Sequence changes in a minibinder for an archaeal dehydratase

The target is a putative pterin-4-alpha-carbinolamine dehydratase from Archaea. The site is a mostly helical surface of mixed nonpolar, polar and charged side chains, modelled with a 94-residue minibinder. All structures are computed, and each swap's effect is inferred from a model's assessment of the interface rather than measured.

Target sequence: MELLKDDEIAGKLRMIGPWEYDPEDKMLVRETSFKDFMEAVGFLNKLAELAEKLNHHPDMTVCEYSRVIVTTTTHDAGGVTDNDILLAQGFEKLLEEYG

Starting binder: QSIVFILQALIVNLIMLPPGEQEEISDATIDKIVNSIKRNYPVDELPKGASEKEVDKILDDFFEEFKGNKVIAAVKEDPTLRKAYRLLLFKLLQ

This is the structural model for those sequences.
């Protein structure tokens, strides 16, 4: 599994929603908010289904009642790989369909 | 660069289809995915007028580049998903 270079990450993120790259922790970060707690949890259940299909599992947090923060990295590779990009692309498709 | 990213997006669109739909992918589903990609990705940067032979070469190169990726390999190995994937790319390159 091959690590992506910072310019590759930046180029790909420019094409998919408001994901950010955290170079210190070497992860992709996405934040969004929902109407209420149950909608936030419902979205995370859909994201969990995607994570299972991809066999790639992000960190998921619900905070501040209805705010969702998702981070993804490839621990075995020590940084961001195309597996993280696939998850981010799926996240954006889910979010578009969920709303 | 854009073509690889769009190919990755197509993988995601196929694996997110409901399980029953993955066994037999309708023309309507193909058209919906094509239209979604055209709306959300920079398809104007893609080569146009590609032949079936050119599509097959692009796919072979992509699958070779990502041969270690389990999800991408699963699409390559599933005859129904691979056929849909080829058709999706062909339509995007017209």
């Amino acid at each position: 599994m091959e690590l992506l270079k910072d310019d590759e990450i930046a180029g790909k993120l420019r094409m998919i929603g408001p994901w950010e790259y955290d170079p210190e922790d070497k992860m992709l970060v996405r934040e969004t908010s929902f109407k209420d707690f149950m909608e936030a949890v419902g979205f995370l259940n859909k994201l969990a289904e995607l994570a299972e299909k991809l066999n790639h599992h992000p960190d998921m947090t619900v905070c501040e009642y209805s705010r969702v923060i998702v981070t993804t990295t490839t621990h075995d590779a020590g940084g961001v790989t195309d597996n993280d990009i696939l998850l981010a692309q799926g996240f954006e498709k889910l979010l578009e369909e969920y709303g | 660069q854009s073509i690889v990213f769009i190919l990755q997006a197509l993988i995601v669109n196929l694996i997110m289809l409901p399980p029953g739909e993955q066994e037999e992918i309708s023309d309507a589903t193909i058209d919906k995915i094509v239209n979604s990609i055209k709306r959300n990705y920079p398809v104007d940067e893609l080569p146009k007028g590609a032949s079936e032979k050119e599509v097959d070469k692009i796919l072979d190169d992509f699958f070779e580049e990502f041969k270690g990726n389990k999800v991408i390999a699963a699409v390559k190995e599933d005859p129904t998903l691979r056929k849909a994937y080829r058709l999706l790319l062909f339509k995007l390159l017209q």

Each mutant is built on and compared with the current lead, initially the starting binder. All swaps are in the binder.

Q: Binder Val12, in the first helix, rests against target Leu86 and Gln89. What does V12Q do?

A: Predicted affinity falls sharply, and the binder cannot be placed reliably. A longer, polar side chain probably fits poorly against Leu86.

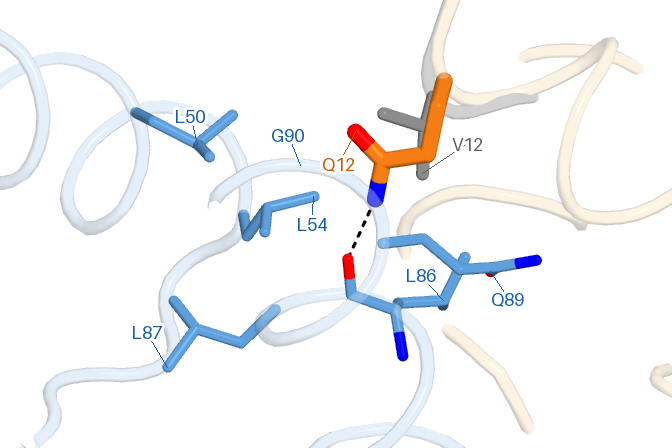
V12Q near target Leu86 and Gln89, with the old side chain gray, the new one orange and target residues blue. Only one of the repeated predictions is pictured each time, with dashes for its possible hydrogen bonds; only those that persist from model to model count as bonds in the text.

Q: Binder Ala9 only grazes target Gln89. How does A9K fare?

A: It underperforms in silico. Lys9 leans on Gln89, but binder Phe5 loses target Lys12 and Ile85, and binder Pro42 loses target Met15. The added bulk may shift the binder.

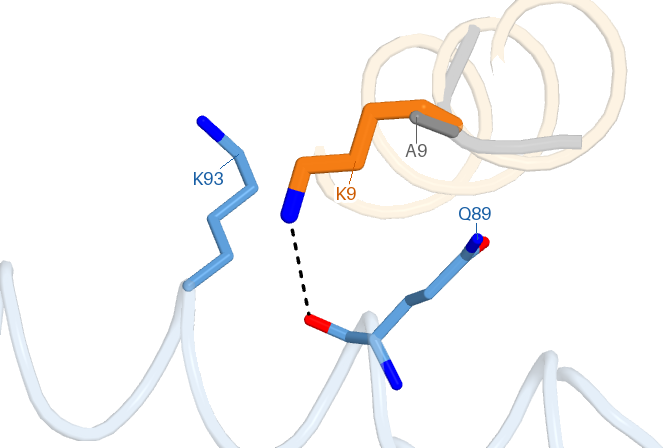
A9K with target Gln89 and Lys93.

Q: Binder Gln8 hydrogen bonds to target Lys12 and Asp82 and touches Leu86, while binder Phe66 lies against Asp82. What comes of Q8E+F66Y?

A: Predicted binding is weaker. Glu8 forms a salt bridge with Lys12 but sits near the negative Asp82, to which Tyr66 now hydrogen bonds. Repulsion or the added hydroxyl could be responsible.

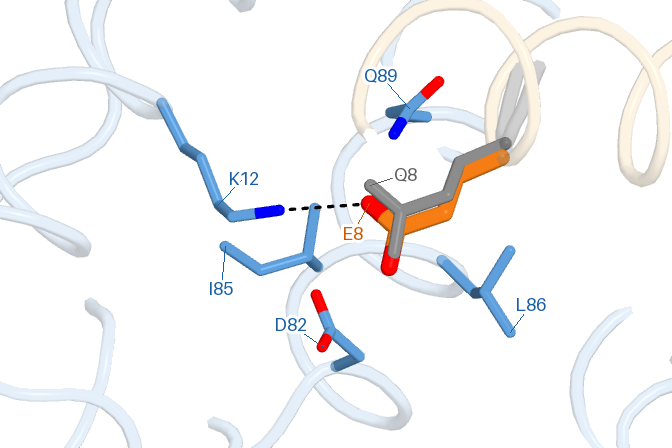
Q8E with target Lys12, Asp82 and Leu86.

Q: Binder Phe5 nestles among target Lys12, Met15, Ile16, Ile85 and Gln89, its backbone hydrogen bonding to Gln89. What about F5Y?

A: The swap is expected to hurt. Tyr5 keeps those contacts and adds a hydrogen bond to the Ile16 backbone, which may not repay the cost of taking a hydroxyl out of water.

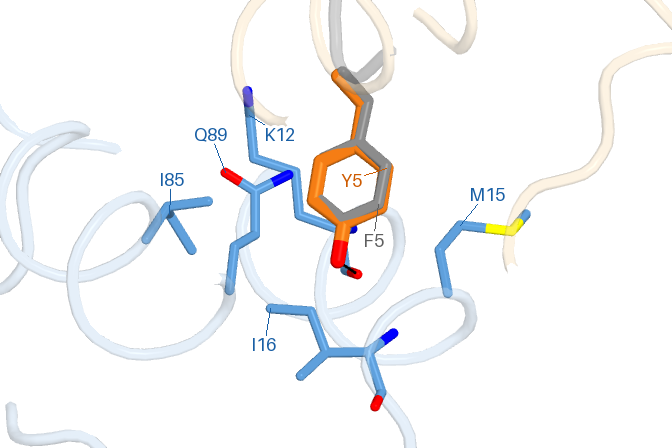
F5Y among target Lys12, Met15, Ile16, Ile85 and Gln89.

Q: What if Q8R+V12E replaces binder Gln8, beside target Lys12, Asp82 and Leu86, and binder Val12, on Leu86 and Gln89?

A: Predicted binding is much weaker, with no dependable placement. Burying a charge at position 12 is a plausible cause, though Arg8 may contribute.

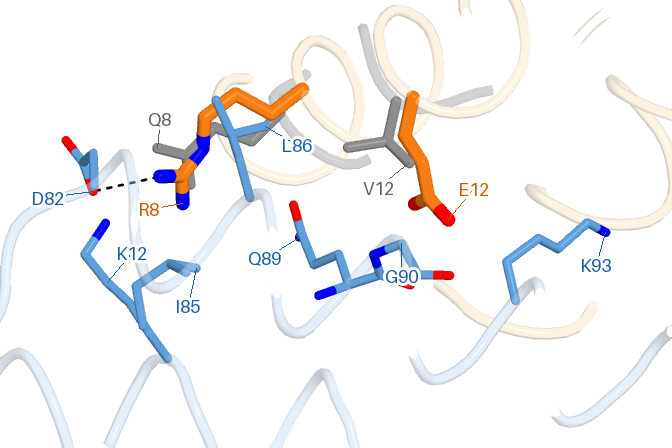
Q8R+V12E near target Lys12, Asp82, Leu86 and Gln89.

Q: Binder Ser2 brushes target Met15, and binder Phe66 meets target Asp82. How does S2R+F66D compare?

A: Predicted affinity falls. Arg2 settles against Met15, but Asp66 has no lasting partner. Trading a ring for a negative charge near Asp82 may outweigh the gain.

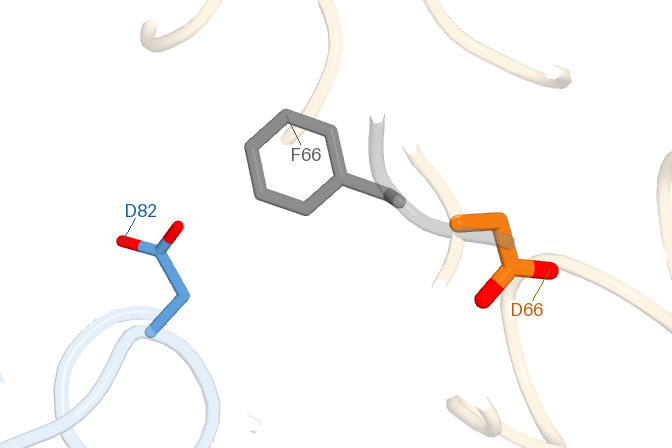
F66D with target Asp82.

Q: In I11T+N13Q+D60E+L88M, only binder Asn13 starts with a steady contact, hydrogen bonding to target Lys93. What happens?

A: This mutant underperforms in silico. Gln13 touches Lys93 without that bond, although binder Ser36 gains one to it. The other swapped residues still make no steady contact, and no single swap can be blamed.

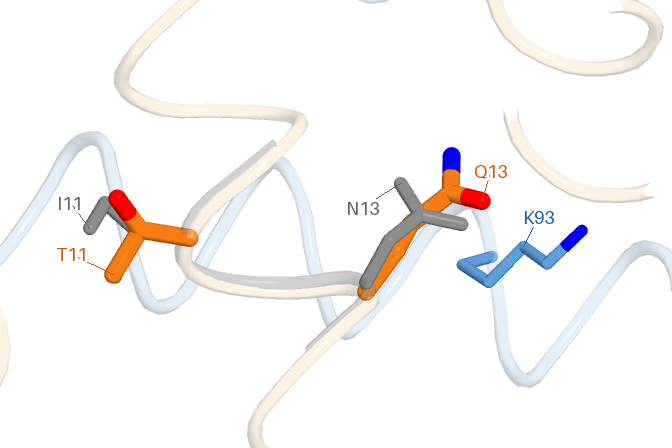
N13Q and I11T with target Lys93.

Q: What does F5D do to the binder ring lying among target Lys12, Met15, Ile16, Ile85 and Gln89?

A: Predicted affinity is about unchanged, so Phe5 stays. Asp5 forms a salt bridge with Lys12, and binder Tyr41 reaches Met15 and Gln89, perhaps offsetting the lost packing.

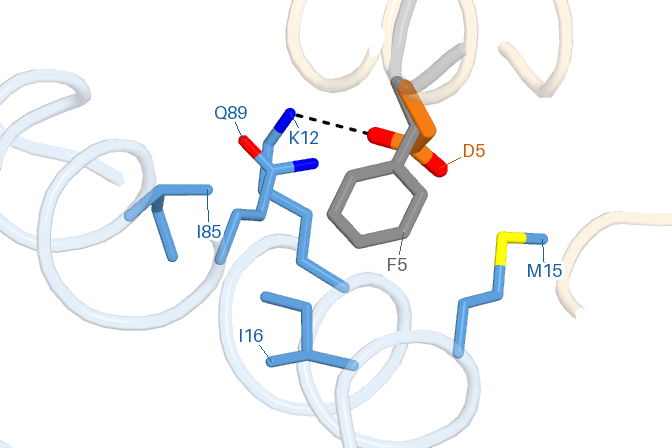
F5D with target Lys12, Met15 and Gln89.

Q: Binder Gln8 bonds to target Lys12 and Asp82, while binder Lys70 has no regular partner. How does Q8T+K70T do?

A: Predicted binding weakens. Thr8 keeps target Leu86 and hydrogen bonds to Gln89, and Thr70 skims target Asn55. Threonine is probably too short to reach Lys12 and Asp82, which may explain the loss.

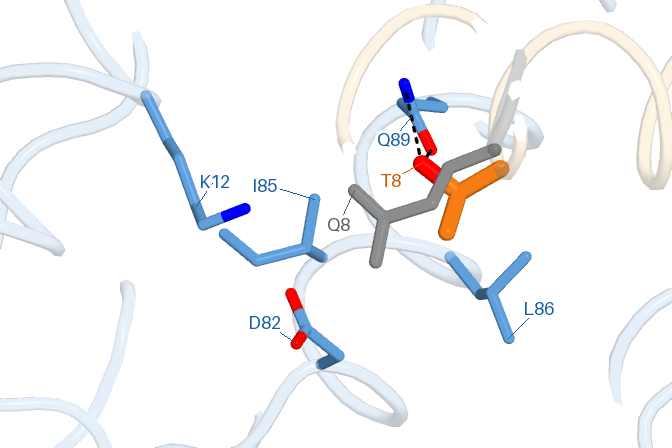
Q8T with target Lys12, Asp82, Leu86 and Gln89.

Q: And F5N, where binder Phe5 contacts the patch around target Met15 and Ile85?

A: Predicted binding holds about level, and the current lead stands. Asn5 hydrogen bonds to the backbone of target Lys12, while binder Ser2 meets Met15 and binder Tyr41 bonds to target Gln89. These contacts seem to compensate for the ring.

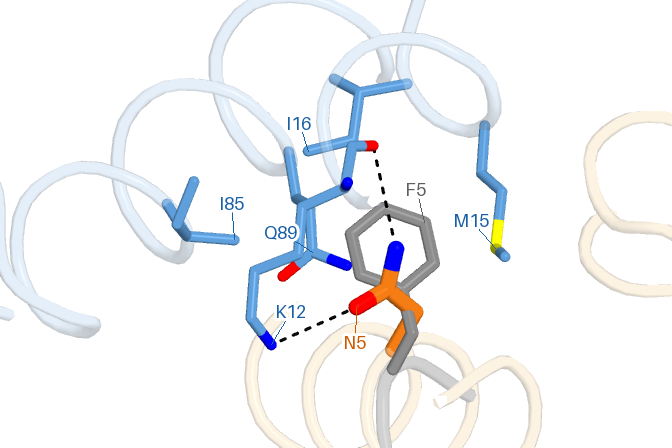
F5N with target Lys12, Met15 and Ile85.

Q: Binder Asn40, in the third helix, scarcely reaches target Met15 and Glu96. What does N40R bring?

A: Predicted affinity rises, and this mutant becomes the current lead. Arg40 forms a salt bridge with Glu96, hydrogen bonds to the backbone of target Glu92 and lies against both. Its length and positive charge likely suit this acidic patch.

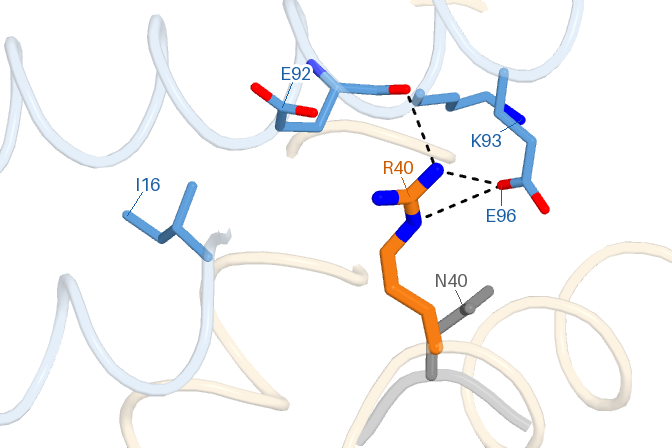
N40R with target Glu92, Lys93 and Glu96.

Q: Binder Ala9 grazes target Gln89, and binder Val12 sits on target Leu86 and Gln89. What follows from A9S+V12T?

A: Predicted affinity drops steeply. Both new residues make only glancing contact. Threonine resembles valine in size, suggesting that polarity at position 12 is the trouble, though Ser9 may share the blame.

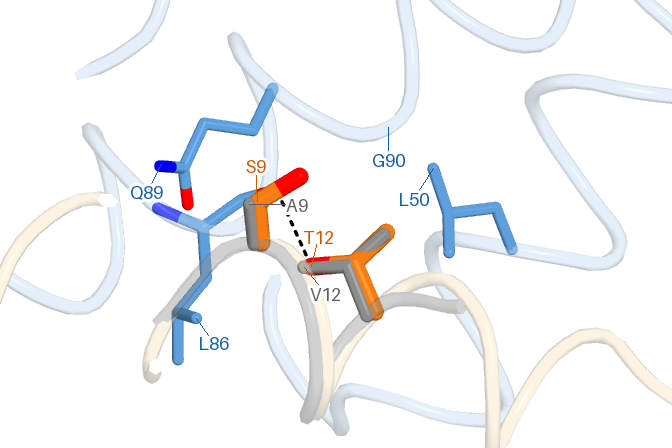
V12T and A9S with target Leu86, Gln89 and Gly90.

Q: Binder Phe5 and Pro42 share target Met15, and Phe5 also meets target Lys12, Ile16 and Gln89. What about F5P+P42I?

A: It performs about the same in silico and is not kept. Pro5 retains Met15 and the backbone bond to Gln89, while Ile42 hardly reaches Met15. New contacts from binder Ile6 and Tyr41 may fill in.

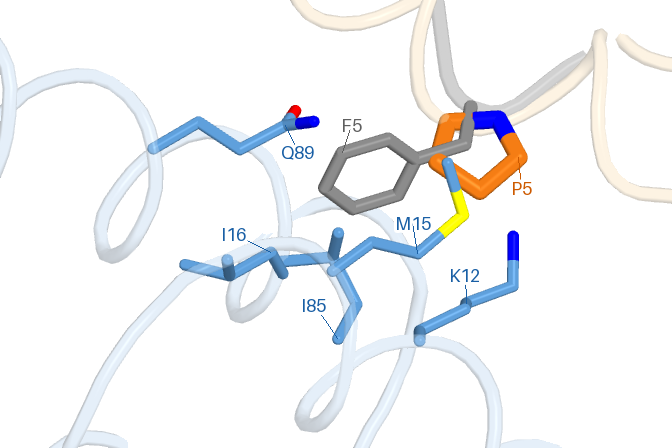
F5P with target Lys12, Met15 and Gln89.

Q: Binder Met16 lies on target Leu50, Lys93 and Leu94, binder Gln8 and Arg40 hold their polar partners, and binder Glu24 has none. What does Q8P+M16V+E24G+R40I do?

A: It is expected to hurt badly, and no trustworthy complex emerges. Proline may distort the first helix, valine has less reach than methionine, and isoleucine cannot form a salt bridge. Their shares cannot be separated.

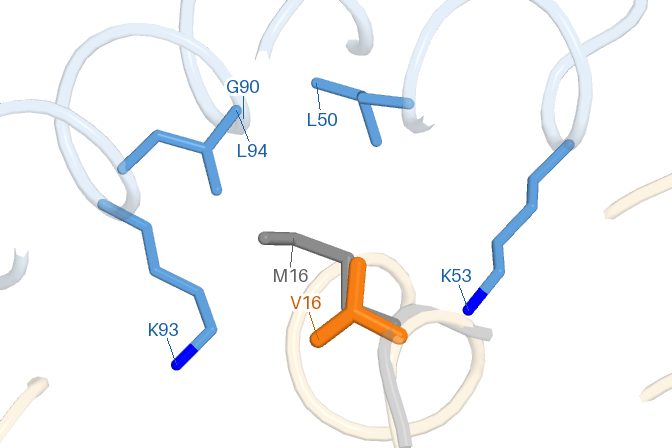
M16V with target Leu50, Lys93 and Leu94.

Q: Binder loop residues Tyr41 and Pro42 both touch target Met15. How does Y41D+P42I fare?

A: Predicted binding is weaker. Ile42 keeps Met15, but Asp41 loses it, and binder Arg40 loses its salt bridge to target Glu96. Since P42I also appears in a neutral mutant, Asp41 is the likelier cause.

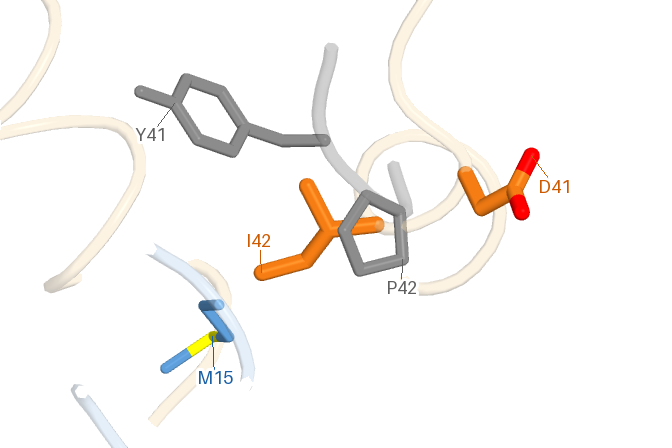
Y41D+P42I with target Met15, the old binder overlaid on the new pose.

Q: Binder Arg39 and Arg40 pair with target Glu96, while binder Tyr41 and Phe66 touch target Met15 and Asp82, respectively. What comes of R39K+R40P+Y41A+F66M?

A: Predicted affinity falls. Met66 still meets Asp82, but positions 39 to 41 all disengage. Losing both salt bridges probably contributes.

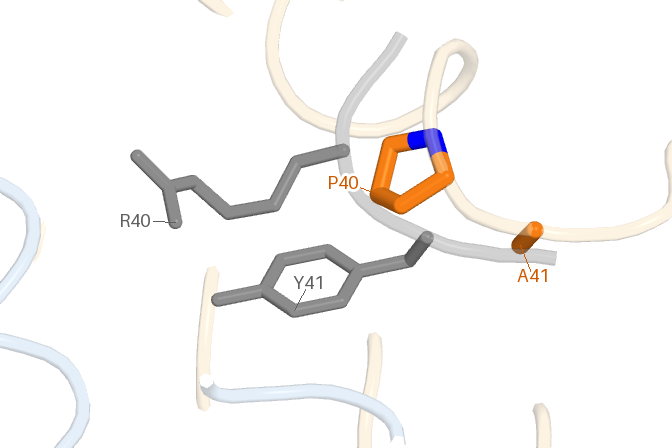
R40P and Y41A, the old binder overlaid on the new pose.

Q: Binder Asn13 hydrogen bonds to target Lys93, and binder Tyr85 makes no lasting target contact. What does N13E+Y85L do?

A: It outperforms the current lead in silico, and both swaps carry forward. Glu13 forms a salt bridge with Lys93, the likely source of the gain, although an indirect effect of Leu85 is possible. Binder Arg40 also comes close to Lys93 despite their like charges.

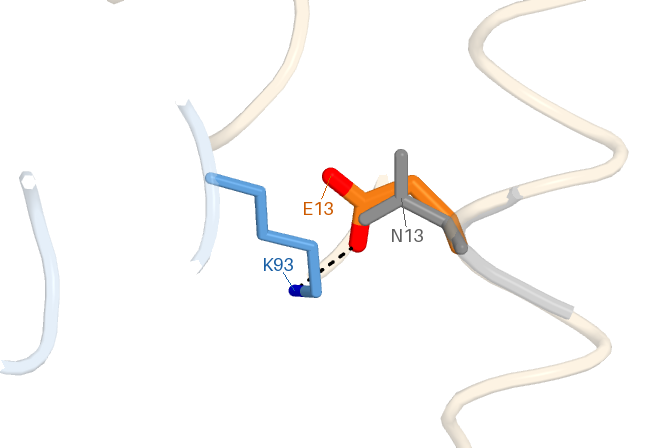
N13E with target Lys93.

Q: Binder Gln1 brushes target Glu8, binder Gln8 bonds to target Lys12 and Asp82, and binder Ile3 and Lys70 lack steady partners. What about Q1S+I3V+Q8E+K70E?

A: Predicted binding is stronger, and all four swaps are kept. Binder Glu8 forms a salt bridge with Lys12 despite nearby Asp82, Glu70 skims target Asn55, and Ser1 and Val3 make no steady contact. The same bridge appears in the underperforming Q8E+F66Y, so it cannot explain the result alone. The accompanying swaps or the changed lead presumably matter.

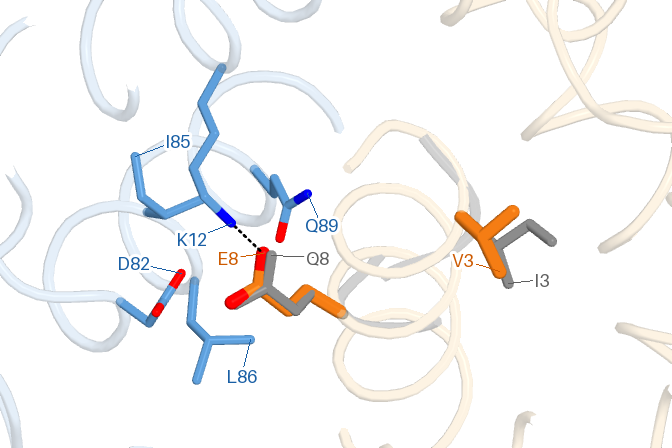
Q8E and I3V with target Lys12, Asp82 and Leu86.

The best design overall carries Q1S+I3V+Q8E+N13E+N40R+K70E+Y85L. It far outperforms the start in silico, with a confidently modelled interface.

Final binder: SSVVFILEALIVELIMLPPGEQEEISDATIDKIVNSIKRRYPVDELPKGASEKEVDKILDDFFEEFKGNEVIAAVKEDPTLRKALRLLLFKLLQ

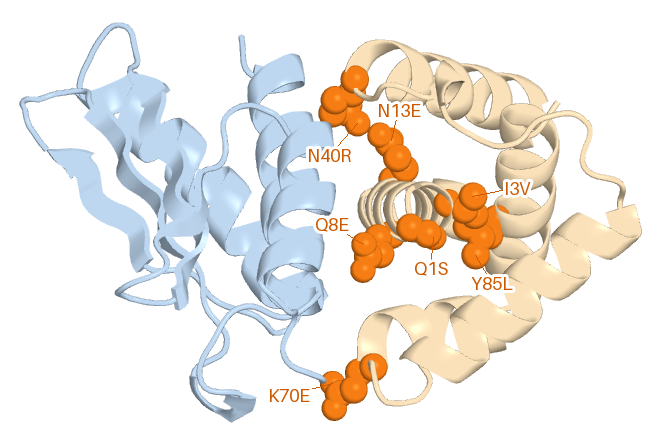
The final complex, with the target pale blue, the binder pale orange and side chains that differ from the start as orange spheres.

The predictions favor a first helix with a nonpolar center: binder Val12 on target Leu86, Ile15 on target Leu54, and Met16 on target Leu50 and Leu94. Around it they favor complementary charges, with binder Arg39 and Arg40 at target Glu96, binder Glu13 at target Lys93 and, less certainly, binder Glu8 at target Lys12. Of the gains, only that of Arg40 is isolated by a single swap.

Binder position 5 tolerates Asp and Asn in place of Phe, and Pro alongside P42I, but not Tyr. The predictions also lean toward keeping binder Ala9 small and retaining Tyr41 and Phe66. Above all, they argue against polar or charged side chains at binder position 12, since every mutant carrying one has far weaker predicted binding.